A phenylalanine sits one residue from the end of our target chain, offering a broad aromatic ring between an arginine and a glutamate. The target is bacterial D-alanine–D-alanine ligase, which makes a building block of the cell wall.

Here is its sequence: MEAYVSGMGLSAGVIGTGDEITALPLIEIVPKHGFYDYQHKYQKGWTEEIVPARIPPELTEKVQALAKNAYRALKLGVYARVDFLLTARGEAYCLEANTLPGMTPTSLLPQEAEHYGLDYPALCETIVNLSLKRFE

And here is our starting minibinder, 88 residues long: SPLLKFFVYLMMRFGEEEFKFAFIALALRWGLVDDEEEAEEKYERLYEELEEEREGVESEEELVEYFDRNPEEEEEAKRLRRRLRRRR

Co-folded model of the target and the binder:
Amino acid sequence: MEAYVSGMGLSAGVIGTGDEITALPLIEIVPKHGFYDYQHKYQKGWTEEIVPARIPPELTEKVQALAKNAYRALKLGVYARVDFLLTARGEAYCLEANTLPGMTPTSLLPQEAEHYGLDYPALCETIVNLSLKRFE
Amino acid sequence: SPLLKFFVYLMMRFGEEEFKFAFIALALRWGLVDDEEEAEEKYERLYEELEEEREGVESEEELVEYFDRNPEEEEEAKRLRRRLRRRR
């Protein structure tokens, strides 16, 4: 039996290694056909992606902090995408952490980075530099 | 080669399809090509070598362990990092 939790789907990109990690602006995942199903949140044609997520800044900061905590606890490096469900009461549930998120120019993490001020070439260069540093 | 192994690591990290986009973007940004057509041509030649190199690799952890066991090749990859960062 599963508990039903309703809320807003959010995606949080995190980049970096060690003590220097950055949470990117959040993406809000909106179902196109009037219902949300986290099993369909990344299927093309079923959802709309809005950056930055339309939530108060204090909730953005809360989810970003949780994403960084999960990133550190899982000892992730270079980059990851951490997905959440945010309830109307402001409770954030971590759904999964994805270490191989889509990285085409229109994928979620590149969209978040663009809003943060890293265009796609700059993001790719950042990832290469972080990857090389990881071998130190 | 240590450069080829590093590119295989990046291909596994970005995703195979996504690495093509990343390669083109980086080649243009770093001034290694004059336009996207040249970048795609260079990618296609590189891909043949990457595919060959990748056949012997099952995971990115294997590549990390490779550099741990081969410190002189790790140092070569670090020198390449400096060259990649210092664009003319």

Every structure and every effect on binding here comes from computation, with nothing measured at the bench.

That ring is the target's Phe135, and binder helices 1 and 4 gather around it. Helix 1 also runs past the target's Val128 and Leu132, while helix 2 covers its Pro105, Tyr120 and Glu125. We mutate only the binder, and compare each mutant with the best design so far, the parent.

We begin with Phe21→Gln, in helix 2, where the ring rests against the target's Thr104, Pro105 and Tyr120. This mutation is expected to weaken binding. The mutant cannot be placed reliably, so we can only suspect that this parent depends on the ring's nonpolar surface.

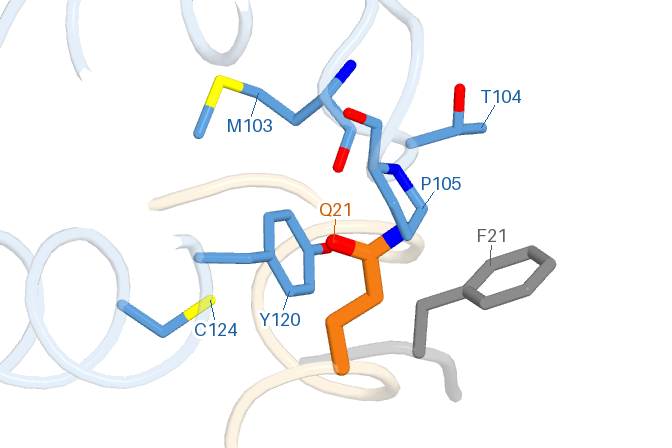
Phe21→Gln overlaid on the parent's pose, with the old side chain gray, the new one orange, and target residues including Thr104, Pro105 and Tyr120 blue. Dashes in these pictures mark polar contacts in a single prediction; the description keeps to bonds found in a majority of the models.

Now take the same ring and make Phe21→Lys. Scoring suggests much poorer binding to the target. Again there is no trustworthy pose, though a charge would plausibly sit badly against proline and tyrosine rings. We keep the starting design.

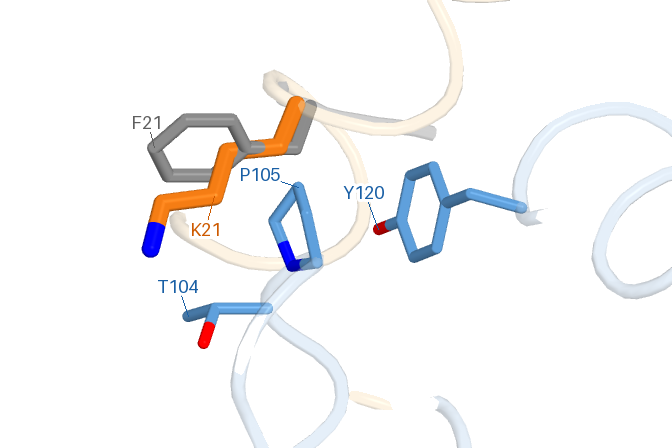
Phe21→Lys overlaid on the parent's pose, beside the target's Thr104, Pro105 and Tyr120.

Over in helix 4, Asp68→Arg replaces a residue with no lasting target contact. The short version: likely much better binding. The arginine lies against the target's Phe135 and hydrogen-bonds to the backbone of Arg134. Its reach probably helps, as may removing a negative charge near the target's Glu136. This becomes the parent.

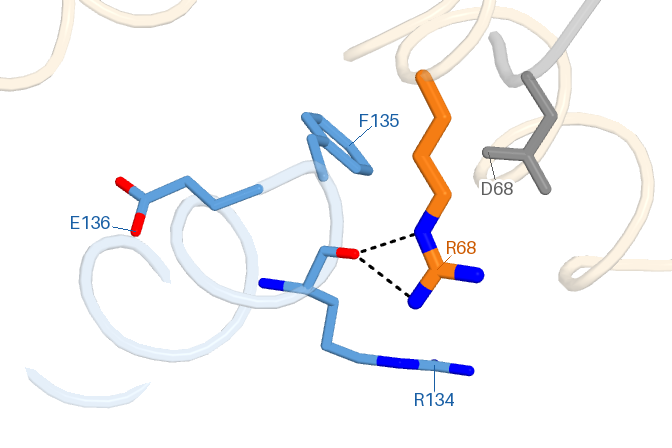
Asp68→Arg with the target's Arg134, Phe135 and Glu136.

Next we pair Ala25→Leu in helix 2 with Arg81→Leu in helix 5. The alanine touches the target's Tyr120 and Pro121, the arginine its Asn129 and Leu132. Judged against the parent, the predicted hold is looser. The leucines keep only Tyr120 and Leu132, respectively, and binder Phe21 leaves target Thr104. Crowding along helix 2 is possible, but either mutation could be responsible.

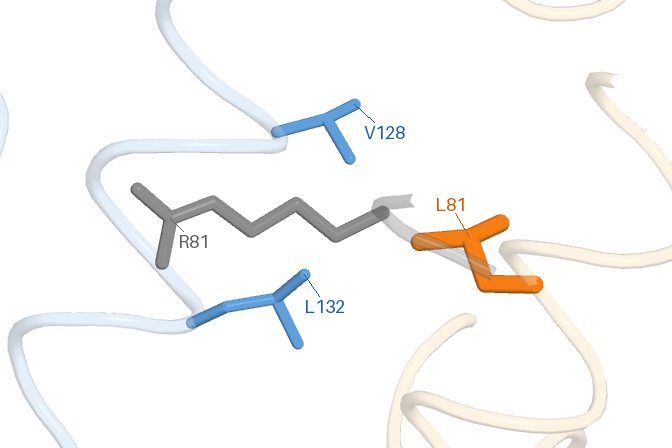
Arg81→Leu near the target's Val128 and Leu132, with the parent overlaid on the new pose.

Phe67→Gly with Arg68→Ala changes two neighbors that both lean on the target's Phe135. For this pair, computed binding is far lower. Both new residues merely graze the target's Arg134, and the binder shifts. The likely cost is lost cover for Phe135, and glycine may also loosen helix 4.

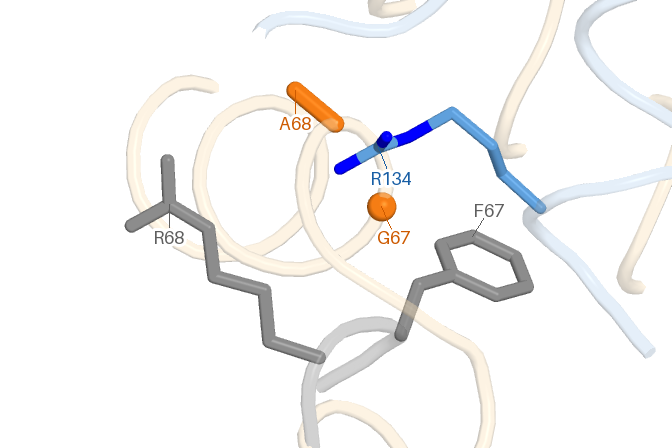
Phe67→Gly and Arg68→Ala near the target's Arg134, with the parent overlaid on the new pose.

What about Phe6→Leu with Phe21→Ala? Phe6, in helix 1, meets the target's Val128, Leu132 and Phe135, while Phe21 covers the patch around its Pro105. Together they are expected to weaken binding greatly. Leu6 no longer reaches Val128, and Ala21 hardly meets its patch. Thinner packing at both places could explain it, though we cannot divide the blame.

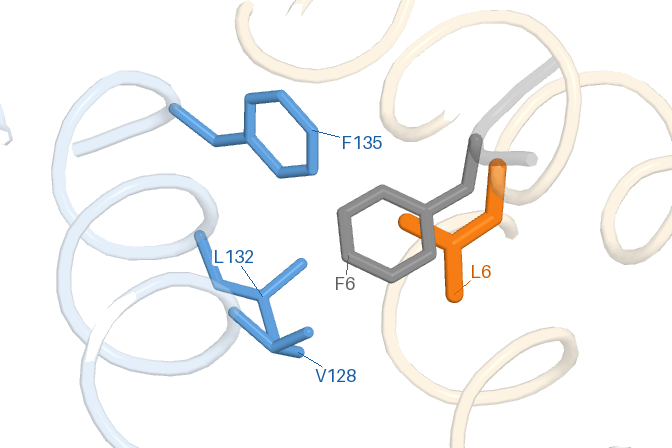
Phe6→Leu with the target's Val128, Leu132 and Phe135.

Back in helix 4, we combine Glu61→Asp and Val64→Gln. The glutamate just brushes the target's Arg134, and the valine sits against Arg134 and Phe135. Scoring suggests far poorer binding. No dependable pose emerges, so we have no contacts to explain why.

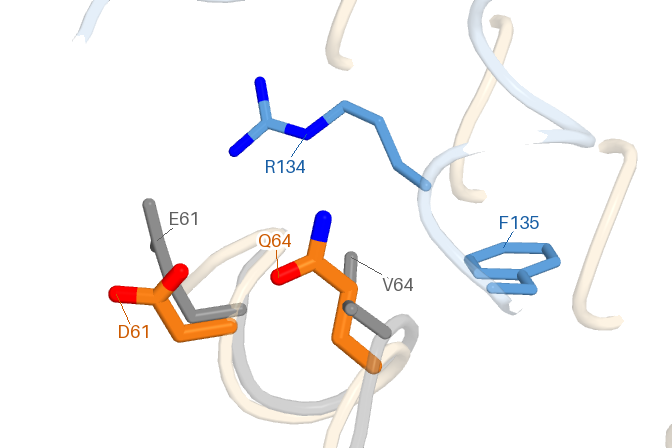
Glu61→Asp and Val64→Gln with the target's Arg134 and Phe135.

Phe67→Asn, on its own, changes a ring that touches the target's Phe135. In short, likely much worse binding. Asparagine makes no steady contact, the binder moves, and its Phe6 loses Phe135 as well. This single mutation suggests that the ring at 67 helps seat the surrounding interface.

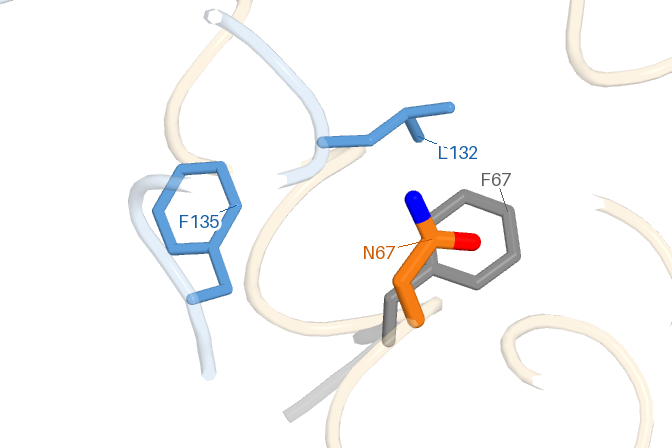
Phe67→Asn with the target's Leu132 and Phe135.

Now consider Arg13→Met with Arg68→Ile. Arg13, in helix 1, touches the target's Val78 and Tyr79 and bonds to its Thr99 backbone, close to the like charge of Arg134. Arg68 holds the target's Arg134 and Phe135. Against the parent, the modelled hold is neither firmer nor looser. Ile68 loses contact, while Met13 keeps a backbone bond to Tyr79 and finds the target's Ile127, Val128 and Ser131. New packing and less repulsion may offset the losses. The parent stays.

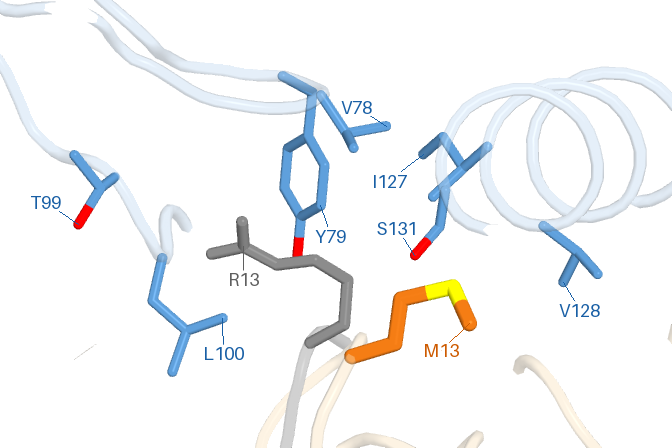
Arg13→Met among target residues including Tyr79, Thr99, Ile127, Val128 and Ser131.

Leu10→Met and Val64→Ile alter residues resting on the target's Val128 and on its Arg134 and Phe135, respectively. For this mutant, predicted binding is far lower. Met10 still reaches Val128, but Ile64 has no stable contact and the pose changes. Both swaps preserve nonpolar character, so shape is the likelier problem.

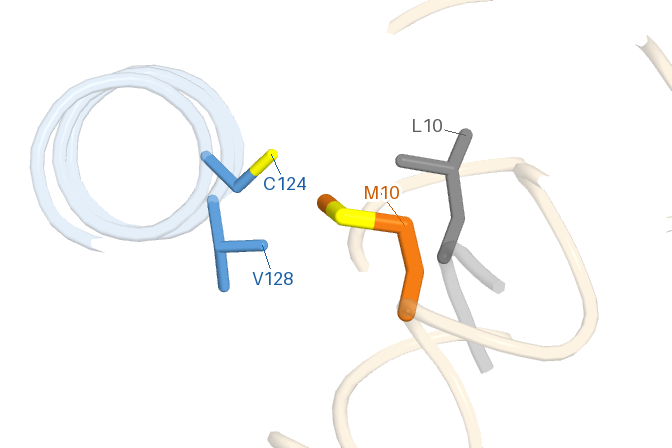
Leu10→Met near the target's Cys124 and Val128, with the parent overlaid on the new pose.

Then comes Arg13→Phe with Val64→Glu, changing the arginine at the target's Tyr79 and Thr99 and the valine at its Arg134 and Phe135. We expect this pair to weaken binding sharply. The binder's placement is uncertain, so a poorly fitting ring at 13 or a charge against Phe135 is only a guess.

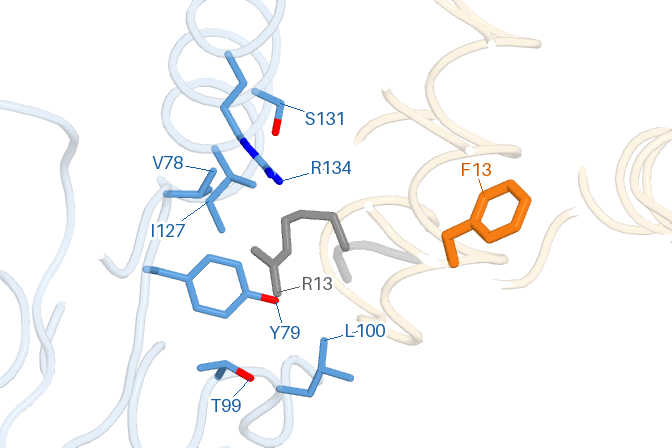
Arg13→Phe overlaid on the parent's pose, among target residues including Tyr79, Thr99 and Arg134.

One step along helix 1, Phe14→Met replaces a ring touching the target's Met103, Cys124 and Ile127. Scoring suggests better binding. Methionine keeps only Met103, but binder Ala22 regains target Cys124, and binder Arg13 bonds again to the target's Tyr79 backbone. Perhaps a flexible side chain lets its neighbors settle. We carry Met14 forward with Arg68.

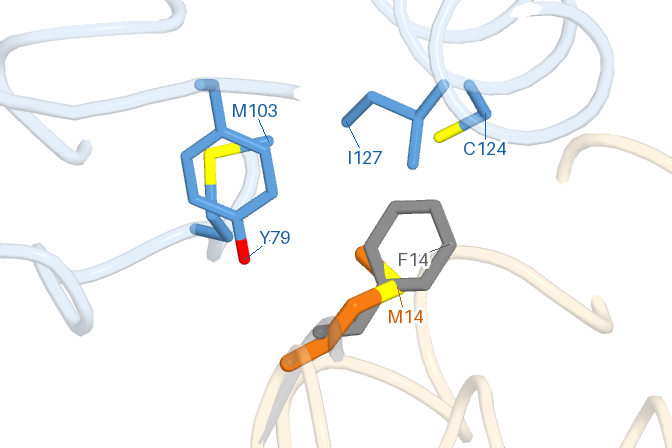
Phe14→Met with the target's Tyr79, Met103, Cys124 and Ile127.

On this parent we try Phe21→Tyr with Arg68→Gly, changing the ring by the target's Pro105 and Tyr120 and the arginine on its Arg134 and Phe135. The short version: likely far worse binding. There is no reliable structure to read. Losing the arginine's contacts is a reasonable suspect, but we cannot clear the added hydroxyl.

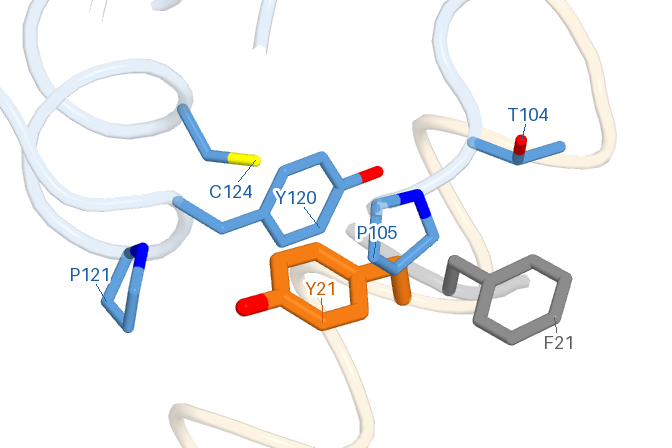
Phe21→Tyr overlaid on the parent's pose, near target residues including Thr104, Pro105 and Tyr120.

Here is Phe21→Gln again, with the ring still on the target's Thr104, Pro105 and Tyr120. Judged against the current parent, the predicted hold is about the same. Glutamine keeps Pro105 and Tyr120. So the cost of a mutation depends on its background: with Arg68 and Met14 present, the binder may need this ring less. Phe21 stays.

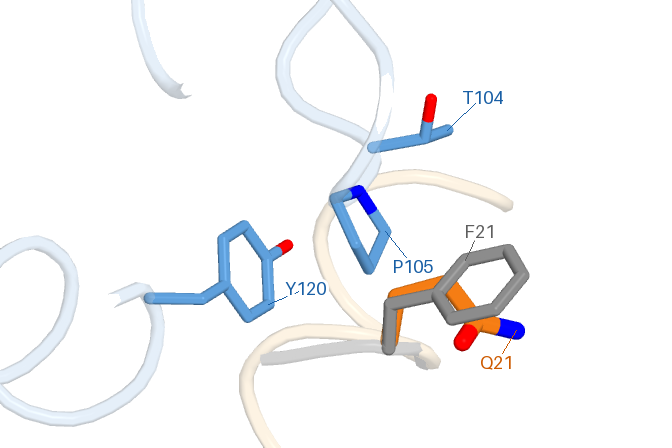
Phe21→Gln with the target's Thr104, Pro105 and Tyr120.

Val64→Tyr comes with Glu74→Arg, in helix 5. Both old residues touch the target's Phe135; the valine also meets its Arg134, and the glutamate lies near its Glu136. For this pair, computed binding is higher. The packing partners are unchanged, but tyrosine offers a broader surface and arginine removes a like-charge pairing, although binder Glu75 now approaches Glu136. Either mutation could help, and both join the parent.

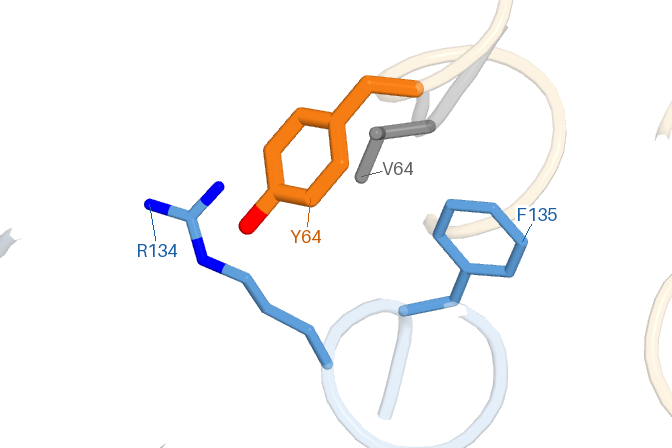
Val64→Tyr with the target's Arg134 and Phe135.

Now we make Arg13→Ala and Arg74→Glu. Arg13 hydrogen-bonds to the target's Tyr79 and Thr99, and Arg74 lies on its Phe135. The pair is expected to weaken binding greatly. Ala13 only skims the target's Leu100, Glu74 has no steady partner, and binder Phe6 loses much of its packing. An emptied space at 13 and renewed repulsion at 74 may both contribute.

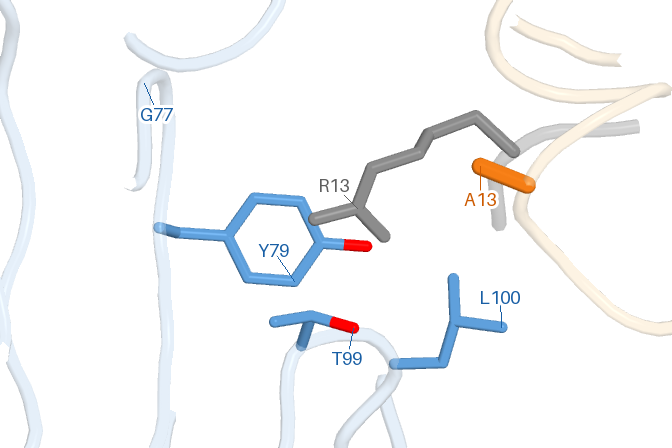
Arg13→Ala with the target's Gly77, Tyr79, Thr99 and Leu100.

Take Leu26→Phe with Arg68→Met. The leucine, in helix 2, meets the target's Cys124 and Glu125, while the arginine touches its Phe135 and now bonds to the Glu136 backbone. Scoring suggests much poorer binding. With no convincing pose, crowding at 26 and a lost hydrogen bond at 68 remain conjectures.

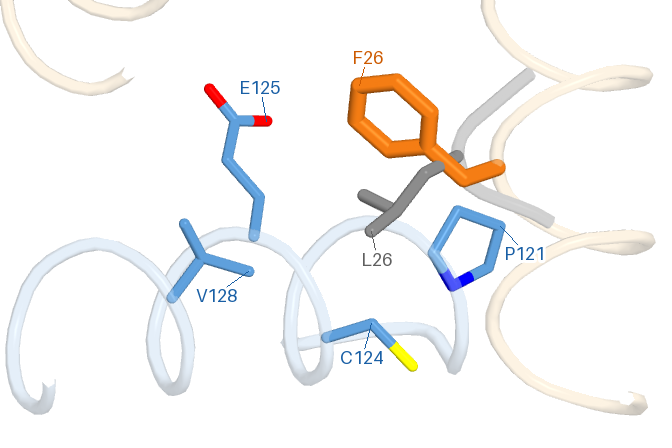
Leu26→Phe with the target's Pro121, Cys124, Glu125 and Val128.

Glu18→Gly comes with Arg81→Ile. The glutamate, in helix 2, rests on the target's Met103 and Thr104. The arginine now forms a salt bridge with target Glu125, touches Val128 and bonds to Asn129. Against the parent, the predicted hold is firmer. The Gly18 backbone hydrogen-bonds to target Tyr120, Ile81 meets target Leu132, and binder Glu17 picks up Thr104. Glycine may allow a closer approach, and isoleucine suits a nonpolar partner, but their shares are unknown. Both are kept.

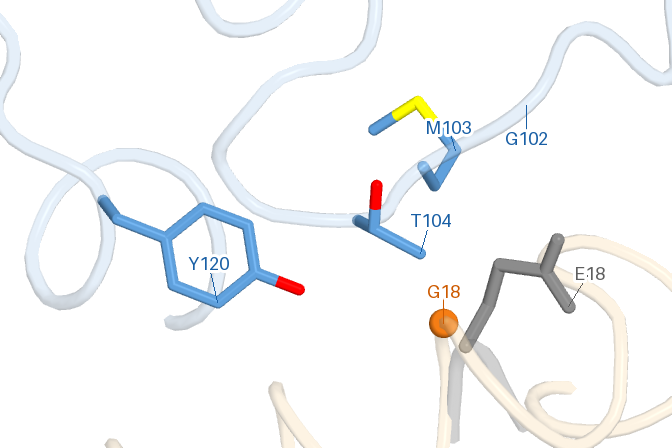
Glu18→Gly with the target's Gly102, Met103, Thr104 and Tyr120.

That mutant is the best of the series, predicted to bind far better than the start. It carries Phe14→Met, Glu18→Gly, Val64→Tyr, Asp68→Arg, Glu74→Arg and Arg81→Ile.

Here is its sequence: SPLLKFFVYLMMRMGEEGFKFAFIALALRWGLVDDEEEAEEKYERLYEELEEEREGVESEEELYEYFRRNPEEREEAKRLIRRLRRRR

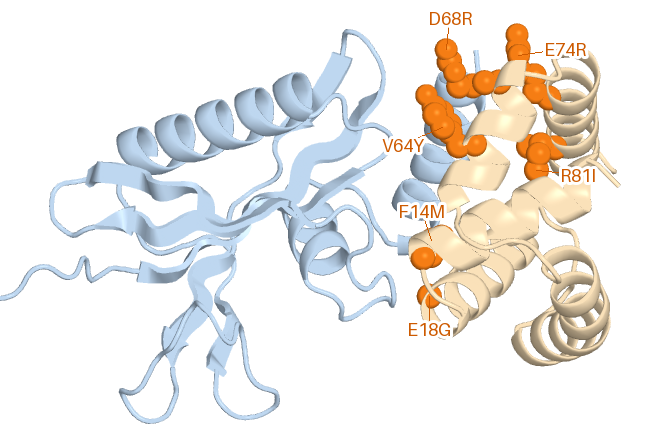
The final complex, with the target pale blue, the binder pale orange, and side chains that differ from the start as orange spheres.

So what does this target want? The predictions favor surrounding its Phe135 with aromatic rings at binder positions 6, 9, 64 and 67, and with arginines at 68 and 74, near its Glu136. Single mutations support Phe67 and Arg68 most directly.

Elsewhere on the binder, they favor a flexible methionine at 14 and a long side chain at 13, where arginine bonds to the target's loops and methionine is tolerated in one pairing. Phenylalanine is the dependable choice at 21, with glutamine matching it only in an improved parent. Gly18 and Ile81 are favored together. Binder Arg29 and Trp30 engage the target's Glu125 in both the starting and final designs, though no mutant tests them.

The predictions argue against lysine at 21 and against small or polar residues at 67. Less certainly, because the evidence comes from paired mutations, they also discourage extra bulk at 25 and 26, glutamine, glutamate or isoleucine at 64, and cutting 13 or 68 down to a tiny side chain.